Designing a Minibinder Against an Ester Cyclase

The binder covers a surface of the ester cyclase made largely of loops, with short stretches of helix among them. Methionines, prolines and valines lie there alongside glutamines and glutamates. All structures and binding effects described here come from computation, and none has been measured.

Target sequence: MSEQNKATAKRLFDAWNARDLDVFDELMSADAIDHDPQNPFAEVHGPDGIKRLVQMYLAAFSDQRFLVNEQIAEGDFVTTRWTGTGTNDGEMMGMPATGKSAVVQGITINRFRDGKIVESWATWDTLGMMQQLGVVPSAHSATT

Starting design: SKSKDEEARRAAEEFLRELEGDLEAIKALVKEAKENEDKDPALSDALLEQALQRIFRHNRQYEKFQPKDHGDEQELAERAFRAFMDEALRLFQ

Modelled complex:
């Protein structure tokens, strides 16, 4: 179960990278809840909400990719540590494209029931992304 | 129905009031962040993150107002939201 759940969680990232959004219908419960505070479609439960989220990111970052760094499973939970990359080549939150690239780290936690995702949490470096895009100034200057 | 139309109008009005109040809060956060960027960079980043989270929250709330049936109030809310986003993001520059 834990190894199967880890594979399912990884398939979600692989489907995102492949732009194969119909796979989400297989991986997630129809009423799955996403608790990511950065997801504006969190009230659209299940795969349809996540598909809208993916489409939003791809509209702003057409080359966006995930790298799955590590996965840890225990009980009904899988934690995935990932690196996200992309170049801001489209409009984002009403802002014109910056043309800049970002590399960010994140963690997603998925809860499973009967081999399907039923709940998700995510946190990732949104400040760092906006600083790399030049939208938010960096208070730190790493001179090394 | 009349009840649903009145509910939508009240939600839009509350959204507009929140935009106004949050723009002032964002201005204060960004100002304090700039005042601290050299002497306390970690505090400056924390304040900028708070300002950014307020912006993301309104973007999330605005996405809920993607109505199929446009009214004058929904069009006003959309224009106000776009103006808010433009001004708020420029404060970081």
């Amino acid at each position: 179960m834990s190894e199967q759940n880890k594979a399912t969680a990884k398939r979600l990232f692989d489907a995102w990278n492949a732009r194969d959004l119909d796979v989400f219908d297989e991986l997630m419960s129809a009423d799955a809840i996403d608790h990511d505070p950065q997801n504006p479609f969190a009230e659209v439960h299940g795969p349809d909400g996540i598909k809208r989220l993916v489409q939003m990111y791809l509209a702003a970052f057409s080359d966006q990719r995930f790298l799955v760094n590590e996965q840890i499973a225990e009980g009904d939970f899988v934690t995935t540590r990932w690196t996200g990359t992309g170049t801001n080549d489209g409009e984002m939150m009403g802002m014109p494209a910056t043309g800049k690239s970002a590399v960010v780290q994140g963690i997603t936690i998925n809860r499973f029931r009967d081999g399907k995702i039923v709940e998700s949490w995510a946190t990732w470096d949104t400040l760092g992304m906006m600083q790399q895009l030049g939208v938010v100034p960096s208070a730190h200057s790493a001179t090394t | 129905s009349k009840s649903k139309d009145e509910e939508a109008r009240r939600a839009a009005e509350e959204f507009l009031r929140e935009l106004e109040g949050d723009l002032e809060a964002i201005k204060a956060l960004v100002k304090e962040a700039k005042e601290n960027e050299d002497k306390d960079p970690a505090l400056s980043d924390a304040l900028l993150e708070q300002a950014l989270q307020r912006i993301f929250r309104h973007n999330r709330q605005y996405e809920k107002f993607q109505p199929k049936d446009h009214g004058d109030e929904q069009e006003l809310a959309e224009r106000a939201f776009r103006a808010f986003m433009d001004e708020a993001l420029r404060l970081f520059q």

The starting design is a helical minibinder of 93 residues that has no reliable predicted position on the target. Each variant is built on the best design so far and compared with it. Replacements are always in the binder.

The first variant, Leu52→Lys + Phe56→Tyr, ranks worse. Both replacements make the second helix more polar, but neither design docks convincingly, so no contacts can explain the difference.

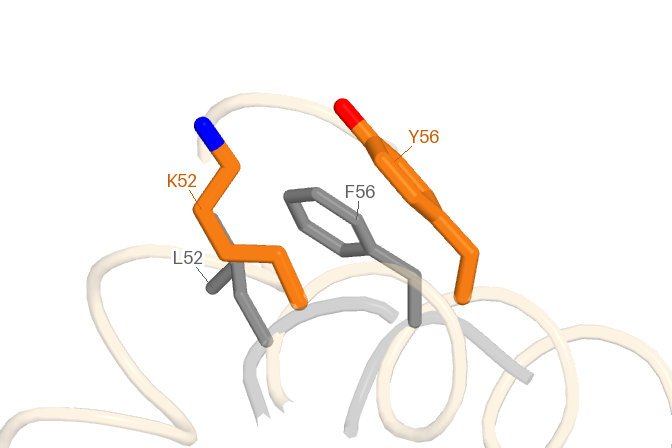
Phe56→Tyr and Leu52→Lys, with the old binder laid onto the new pose; close-ups show old side chains in gray, new ones in orange and target residues in blue, though none is near enough here. These views use one predicted model apiece and draw its polar contacts as dashes; the discussion ignores those that don't recur across predictions.

Glu63→Ile + Gln93→Ser is predicted to bind better and becomes the best design so far. A defined binding mode appears, with Ile63 on the second helix resting against the target's Pro40, Phe41 and Met93. This nonpolar patch plausibly suits isoleucine better than a charged glutamate. The binder's terminal Ser93 makes no lasting contact, although its share of the gain cannot be separated.

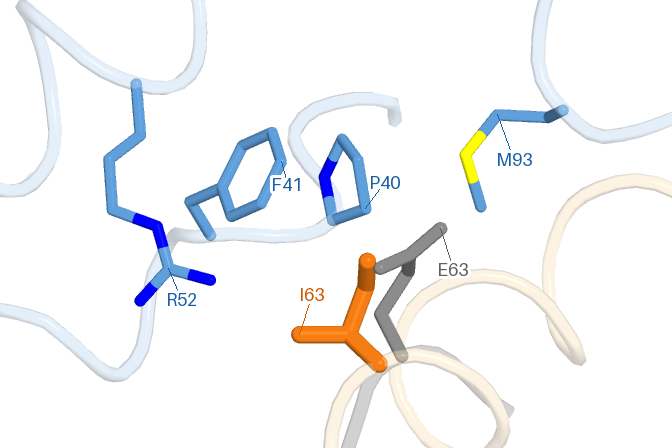
Glu63→Ile beside target residues Pro40, Phe41, Arg52 and Met93.

Glu37→Trp + Leu48→Trp is predicted to be very damaging. Beforehand, Glu37 on the first helix grazes the target's Ala139, and Leu48 on the second lies against its Val136. Afterwards the binder has no dependable placement, perhaps because one or both bulky indole rings cannot fit.

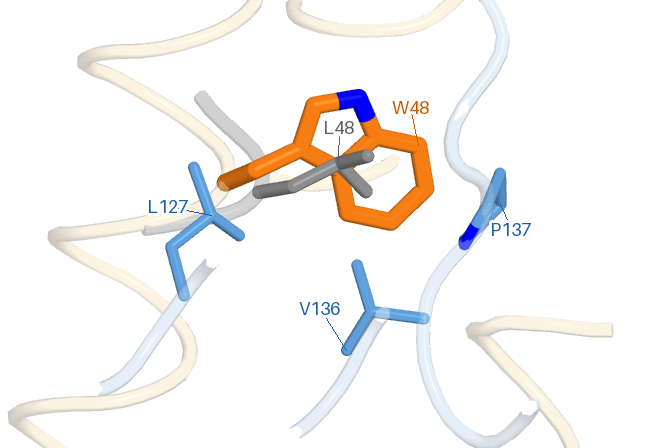
Leu48→Trp with the target's Leu127, Val136 and Pro137.

Asp38→Gln + Leu48→Phe ranks far better, and both replacements are carried forward. Phe48 keeps the leucine's contact with target Val136 and extends to Pro137, and a flat aromatic ring is a good partner for proline. Binder position 38 has no persistent contact in either form, which makes Phe48 the likelier contributor without proving it.

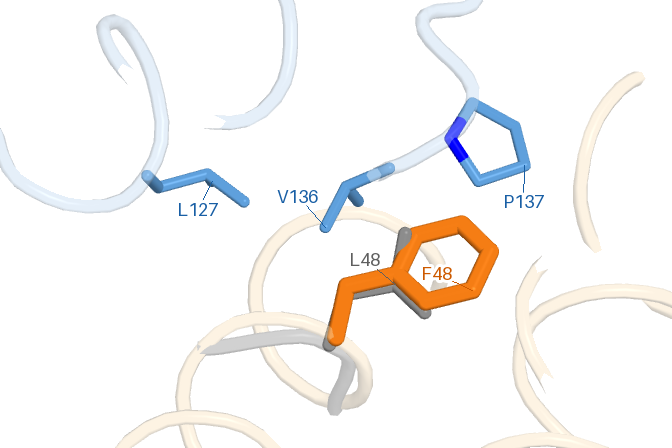
Leu48→Phe with the target's Leu127, Val136 and Pro137.

Leu52→Gln + Lys64→Val is expected to reduce affinity sharply. Leu52 had nestled among the target's Leu127, Met130 and Val136, while Lys64 formed a salt bridge with its Glu43. The variant puts an amide where the surface is oily and removes a paired charge. Either could explain why the docking becomes uncertain.

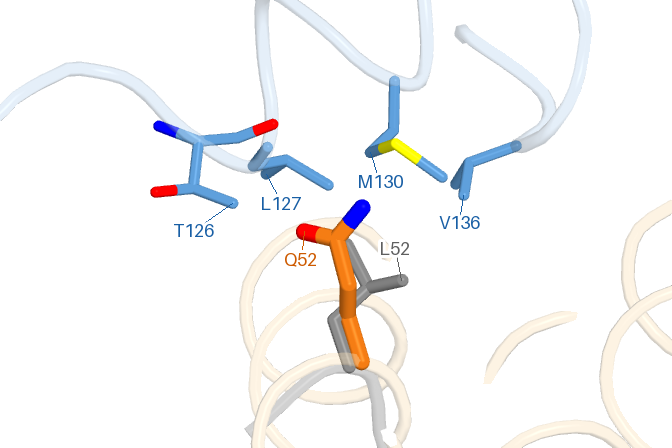
Leu52→Gln, laid onto the earlier design's pose, near target Thr126, Leu127, Met130 and Val136.

Asp45→Asn + Asn59→Phe is inferior by the score. Like the aspartate, Asn45 touches target Leu127 and hydrogen-bonds to Gln131. Phe59 reaches the target's Pro40 and Met56 as well as Met93, which the asparagine already touched. Other contacts shift, and the binder's Arg60 loses its hydrogen bond to the backbone of target Asn39. The contacts offer no clear cause for the decline.

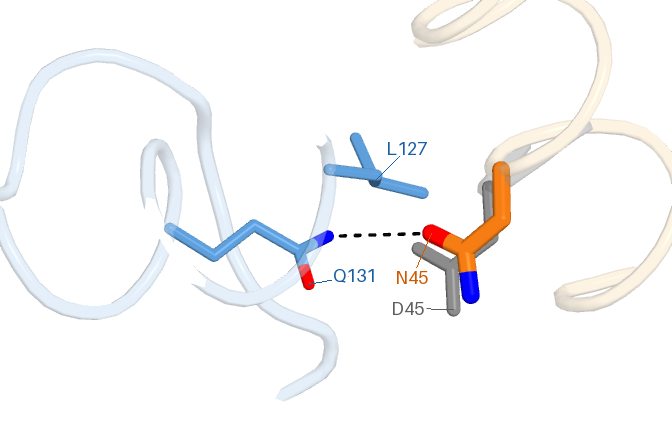
Asp45→Asn next to the target's Leu127 and Gln131.

On the third helix, Phe81→Tyr + Met85→Thr is predicted to bind much worse. Phe81 had leaned on target Met93, a contact that Tyr81 does not keep, and Thr85 only brushes Met93 where methionine also brushed Gly94. The salt bridge from binder Arg82 to target Glu91 disappears too. The added hydroxyl groups may sit poorly beside this methionine-rich loop.

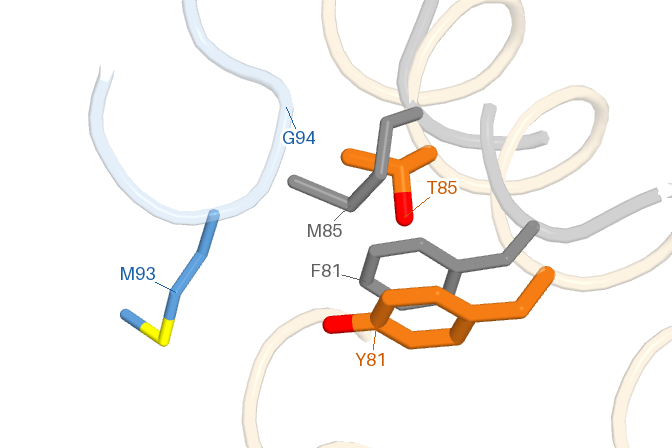
Met85→Thr and Phe81→Tyr near target Met93 and Gly94.

Glu37→Leu + Asp45→Asn is predicted to be tolerated, ranking about level, and is not kept. Whereas Glu37 only skims the target's tail, Leu37 settles against Pro137, Ser138, Ala139 and Ala142 there. Asn45 again preserves the aspartate's contacts. The extra packing may be offset by a cost of losing the charge at position 45.

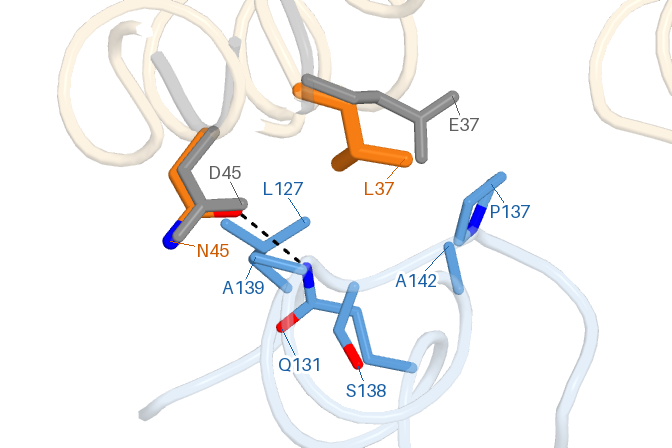
Glu37→Leu and Asp45→Asn with target Leu127, Gln131, Pro137, Ser138, Ala139 and Ala142.

Arg60→Gly + Met85→Leu ranks far worse. Arg60 had hydrogen-bonded to the backbone of target Asp36 and Asn39 and lain against Pro40. Glycine has no side chain to do this and also tends to destabilize helices. Leu85 sits more snugly on target Met93 and Gly94, but the binder's Ile63 loses its hold on Pro40 and Met93. The missing arginine is the more probable cause.

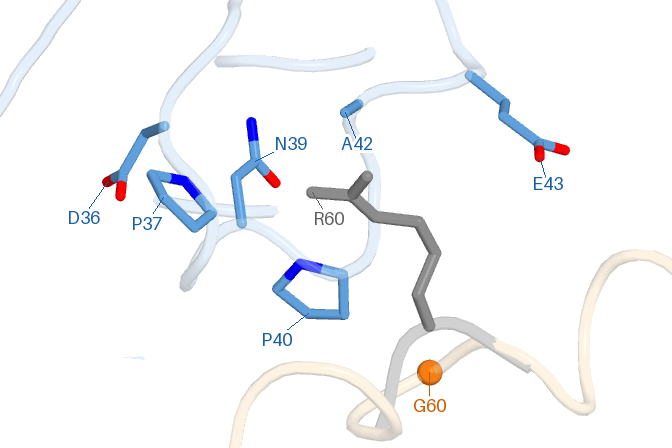
Arg60→Gly by the target's Asp36, Pro37, Asn39, Pro40, Ala42 and Glu43.

With Phe48→Met + Asn59→Val, the design is greatly inferior by the score. The old side chains had touched target Val136 and Pro137 from position 48 and target Met93 from position 59, and the variant cannot be placed with confidence. Methionine is more flexible than a ring, and the short, branched valine suits a helix poorly, so either could be responsible.

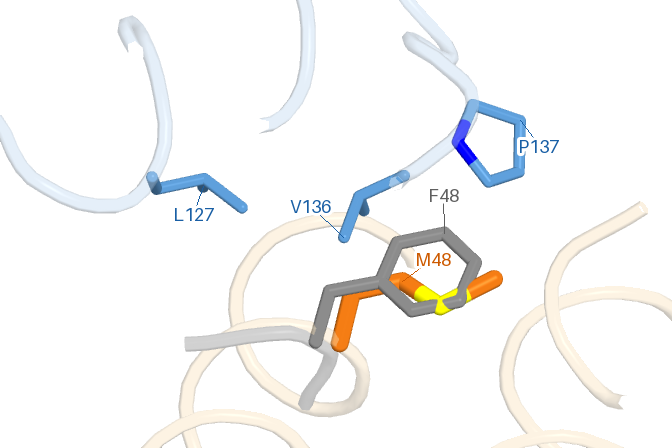
Phe48→Met with the target's Leu127, Val136 and Pro137.

Glu37→Leu + Asn59→Phe is expected to enhance affinity and becomes the best design so far. Leu37 turns a glancing contact into packing on target Pro137, Ser138 and Ala139. Phe59 spans the target's Pro40, Met56 and Met93, where asparagine reached only Met93. Binder Gln53 gains a hydrogen bond to target Gln38, and Arg60 switches from the backbone of target Asn39 to that of Pro37. Neither replacement brought a gain when paired with Asn45, which suggests that the asparagine masked their benefit.

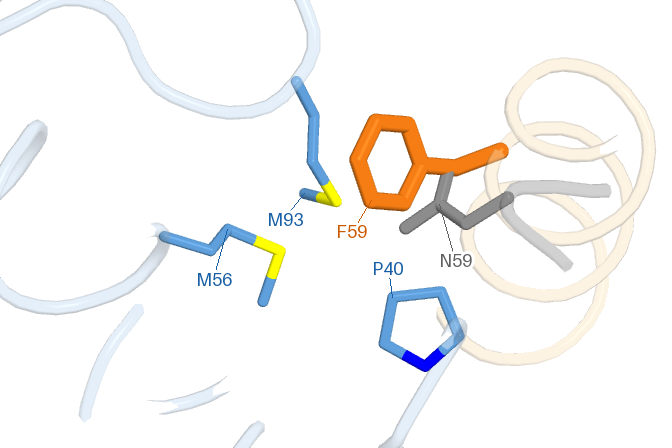
Asn59→Phe among target residues Pro40, Met56 and Met93.

Asp45→Pro + Phe56→Ser is predicted to be severely damaging. Pro45 gives up the contacts with target Leu127 and Gln131. Phe56 had packed against the target's Gln38, Met93 and Thr126, whereas Ser56 hydrogen-bonds to its Thr79 in a different binding mode. A proline in the helix and the loss of a central ring could each dislodge the binder.

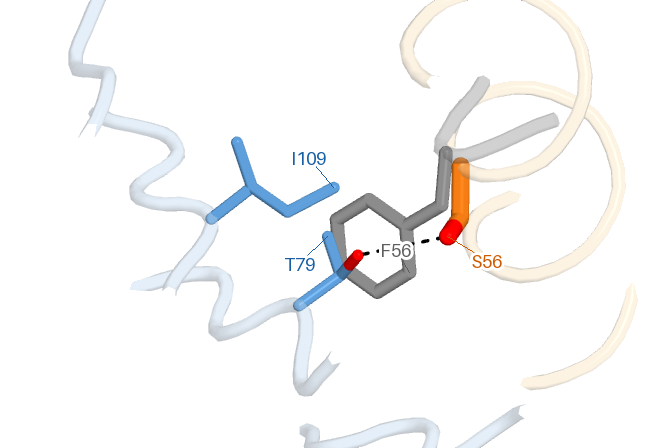
Phe56→Ser, with the old binder laid onto the new pose, near target Thr79 and Ile109.

Phe56→Val + Arg82→Asp ranks much worse. The smaller Val56 touches target Gln38 and Pro40 but no longer reaches Met93 or Thr126, and the hydrogen bond from binder Gln53 is lost. Asp82 cannot make the arginine's salt bridge with target Glu91, since both are now negative. Poorer filling and lost charge pairing may both contribute.

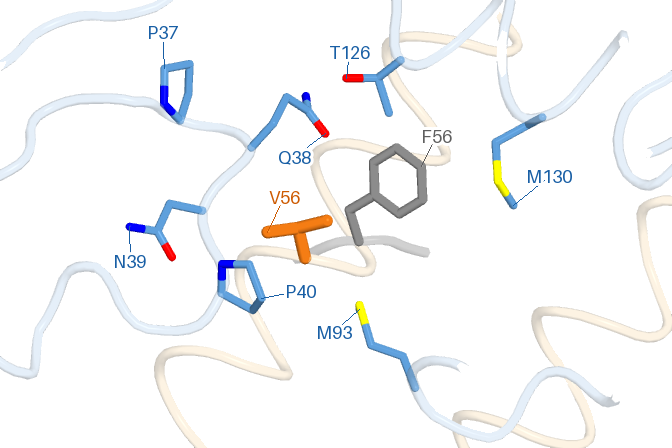
Phe56→Val with target Pro37, Gln38, Asn39, Pro40, Met93, Thr126 and Met130.

Phe59→Trp + Met85→Leu leaves the ranking essentially unchanged and is set aside. Trp59 covers the same target residues as phenylalanine, namely Pro40, Met56 and Met93. Leu85 keeps the contact with target Met95 and adds Gly94. Both sites seem to accept another hydrophobic side chain, which supports attributing the earlier decline with Leu85 to its partner, Gly60.

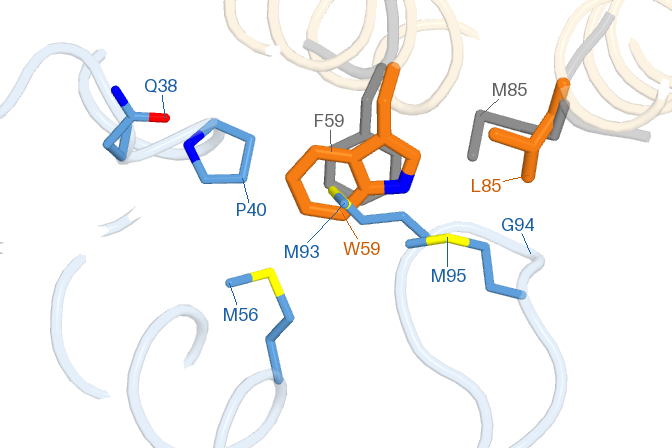
Phe59→Trp and Met85→Leu with target Gln38, Pro40, Met56, Met93, Gly94 and Met95.

Phe48→Met + Leu89→Met is predicted to bind about equally well, and the best design so far stands. Met48 retains the ring's contacts with target Val136 and Pro137, while Met89 on the third helix adds target Val135 to the existing contact with Met95. Methionine can therefore serve at position 48 in this setting. Its earlier pairing may have suffered from Val59, or from lacking the support of Leu37 and Phe59.

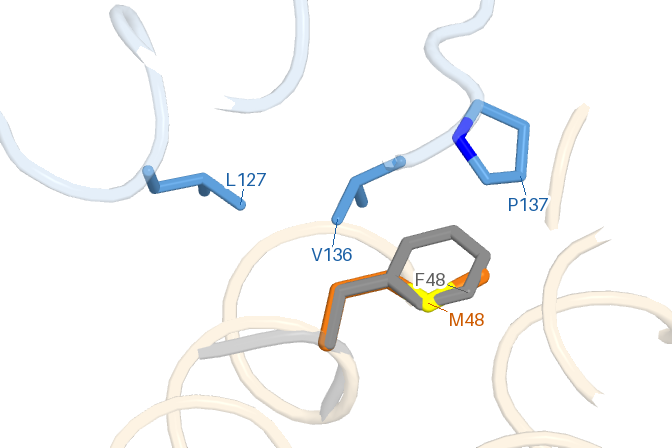
Phe48→Met beside target Leu127, Val136 and Pro137.

Phe56→Asn + Phe59→His is expected to reduce affinity. Asn56 merely skims target Pro37 and Gln38, abandoning Met93 and Thr126, and His59 keeps target Pro40 and Met93 but misses Met56. The binder's Met85 and Leu89 also slip off target Met95. Smaller, more polar side chains appear to cover this central region less well.

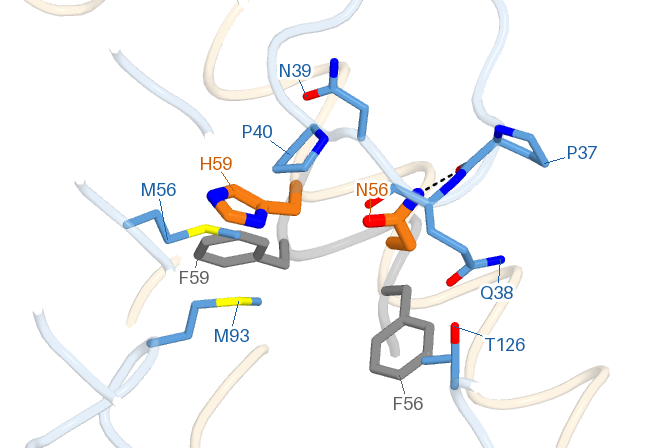
Phe59→His and Phe56→Asn with target Pro37, Gln38, Asn39, Pro40, Met56, Met93 and Thr126.

Leu52→Phe + Phe59→Gln is predicted to bind worse. Phe52 retains target Leu127, Met130 and Val136 and adds Thr126. Gln59 hydrogen-bonds to the backbone of target Met92 and Met93 but gives up Pro40 and Met56, while binder Phe56 loses Met93. The new hydrogen bonds may not repay the lost nonpolar packing, though crowding by Phe52 is also possible.

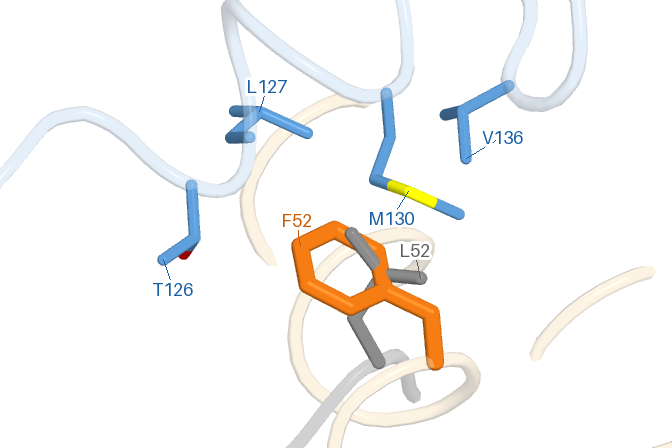
Leu52→Phe among the target's Thr126, Leu127, Met130 and Val136.

Leu89→Trp + Phe92→Leu ranks worse. Trp89 keeps target Met95, adds Met130 and Val135, and hydrogen-bonds to the backbone of Met93. Leu92 holds target Val136 but lets go of Pro137, and binder Ile63 and Met85 lose target Pro40 and Met95, respectively. The bulky indole may disturb the fit, or the ring at position 92 may be missed.

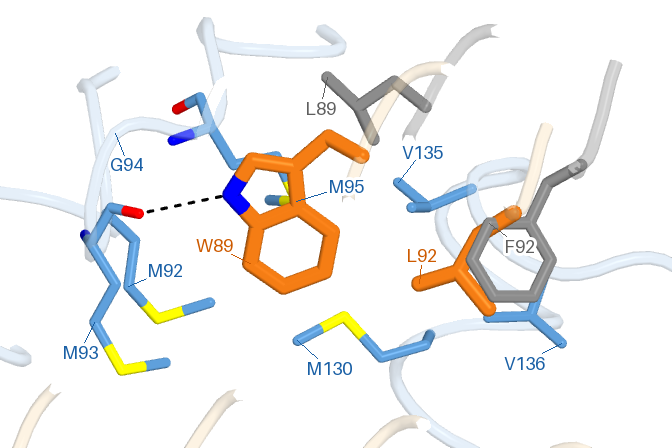
Leu89→Trp and Phe92→Leu with target Met92, Met93, Gly94, Met95, Met130, Val135 and Val136.

The best design overall carries Glu37→Leu + Asp38→Gln + Leu48→Phe + Asn59→Phe + Glu63→Ile + Gln93→Ser. It ranks far better than the start, and its interface is confidently predicted.

Final design: SKSKDEEARRAAEEFLRELEGDLEAIKALVKEAKENLQKDPALSDALFEQALQRIFRHFRQYIKFQPKDHGDEQELAERAFRAFMDEALRLFS

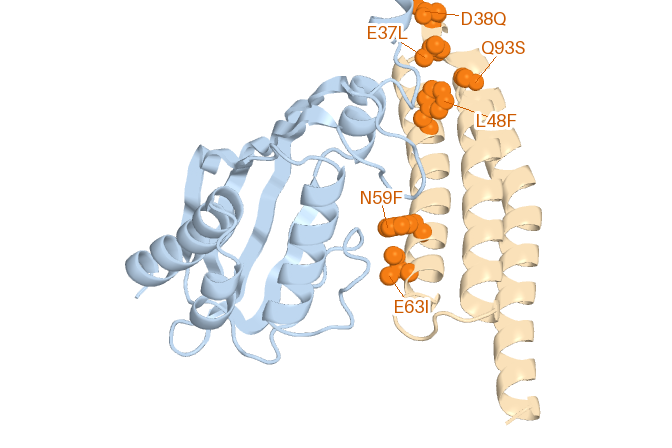
The whole final complex, with the target in pale blue, the binder in pale orange and side chains that differ from the start as orange spheres.

For this target, the predictions favor a broad hydrophobic face carried mainly by the binder's second helix. At one end, binder Leu37, Phe48 and Phe92 cover the target's tail from Val136 to Ala139, with Leu52 against target Leu127, Met130 and Val136. Toward the other, aromatic rings at binder positions 56 and 59 meet target Met93 and its neighbors, and Ile63 covers target Pro40 and Phe41. Medium-sized nonpolar side chains at binder positions 85 and 89 suit target Met95. Methionine at 48 and tryptophan at 59 appear acceptable.

The favored polar contacts join binder Asp45 to target Gln131, binder Gln53 to target Gln38, binder Arg60 to the backbone near target Pro37, and binder Arg82 to target Glu91. Because every variant pairs two replacements, these assignments remain inferences. With that caution, the predictions argue against small or polar side chains at binder positions 52, 56 and 59, tryptophan at 37 and 48 together, proline or glycine within the contact helix, and removal of the arginines at 60 and 82.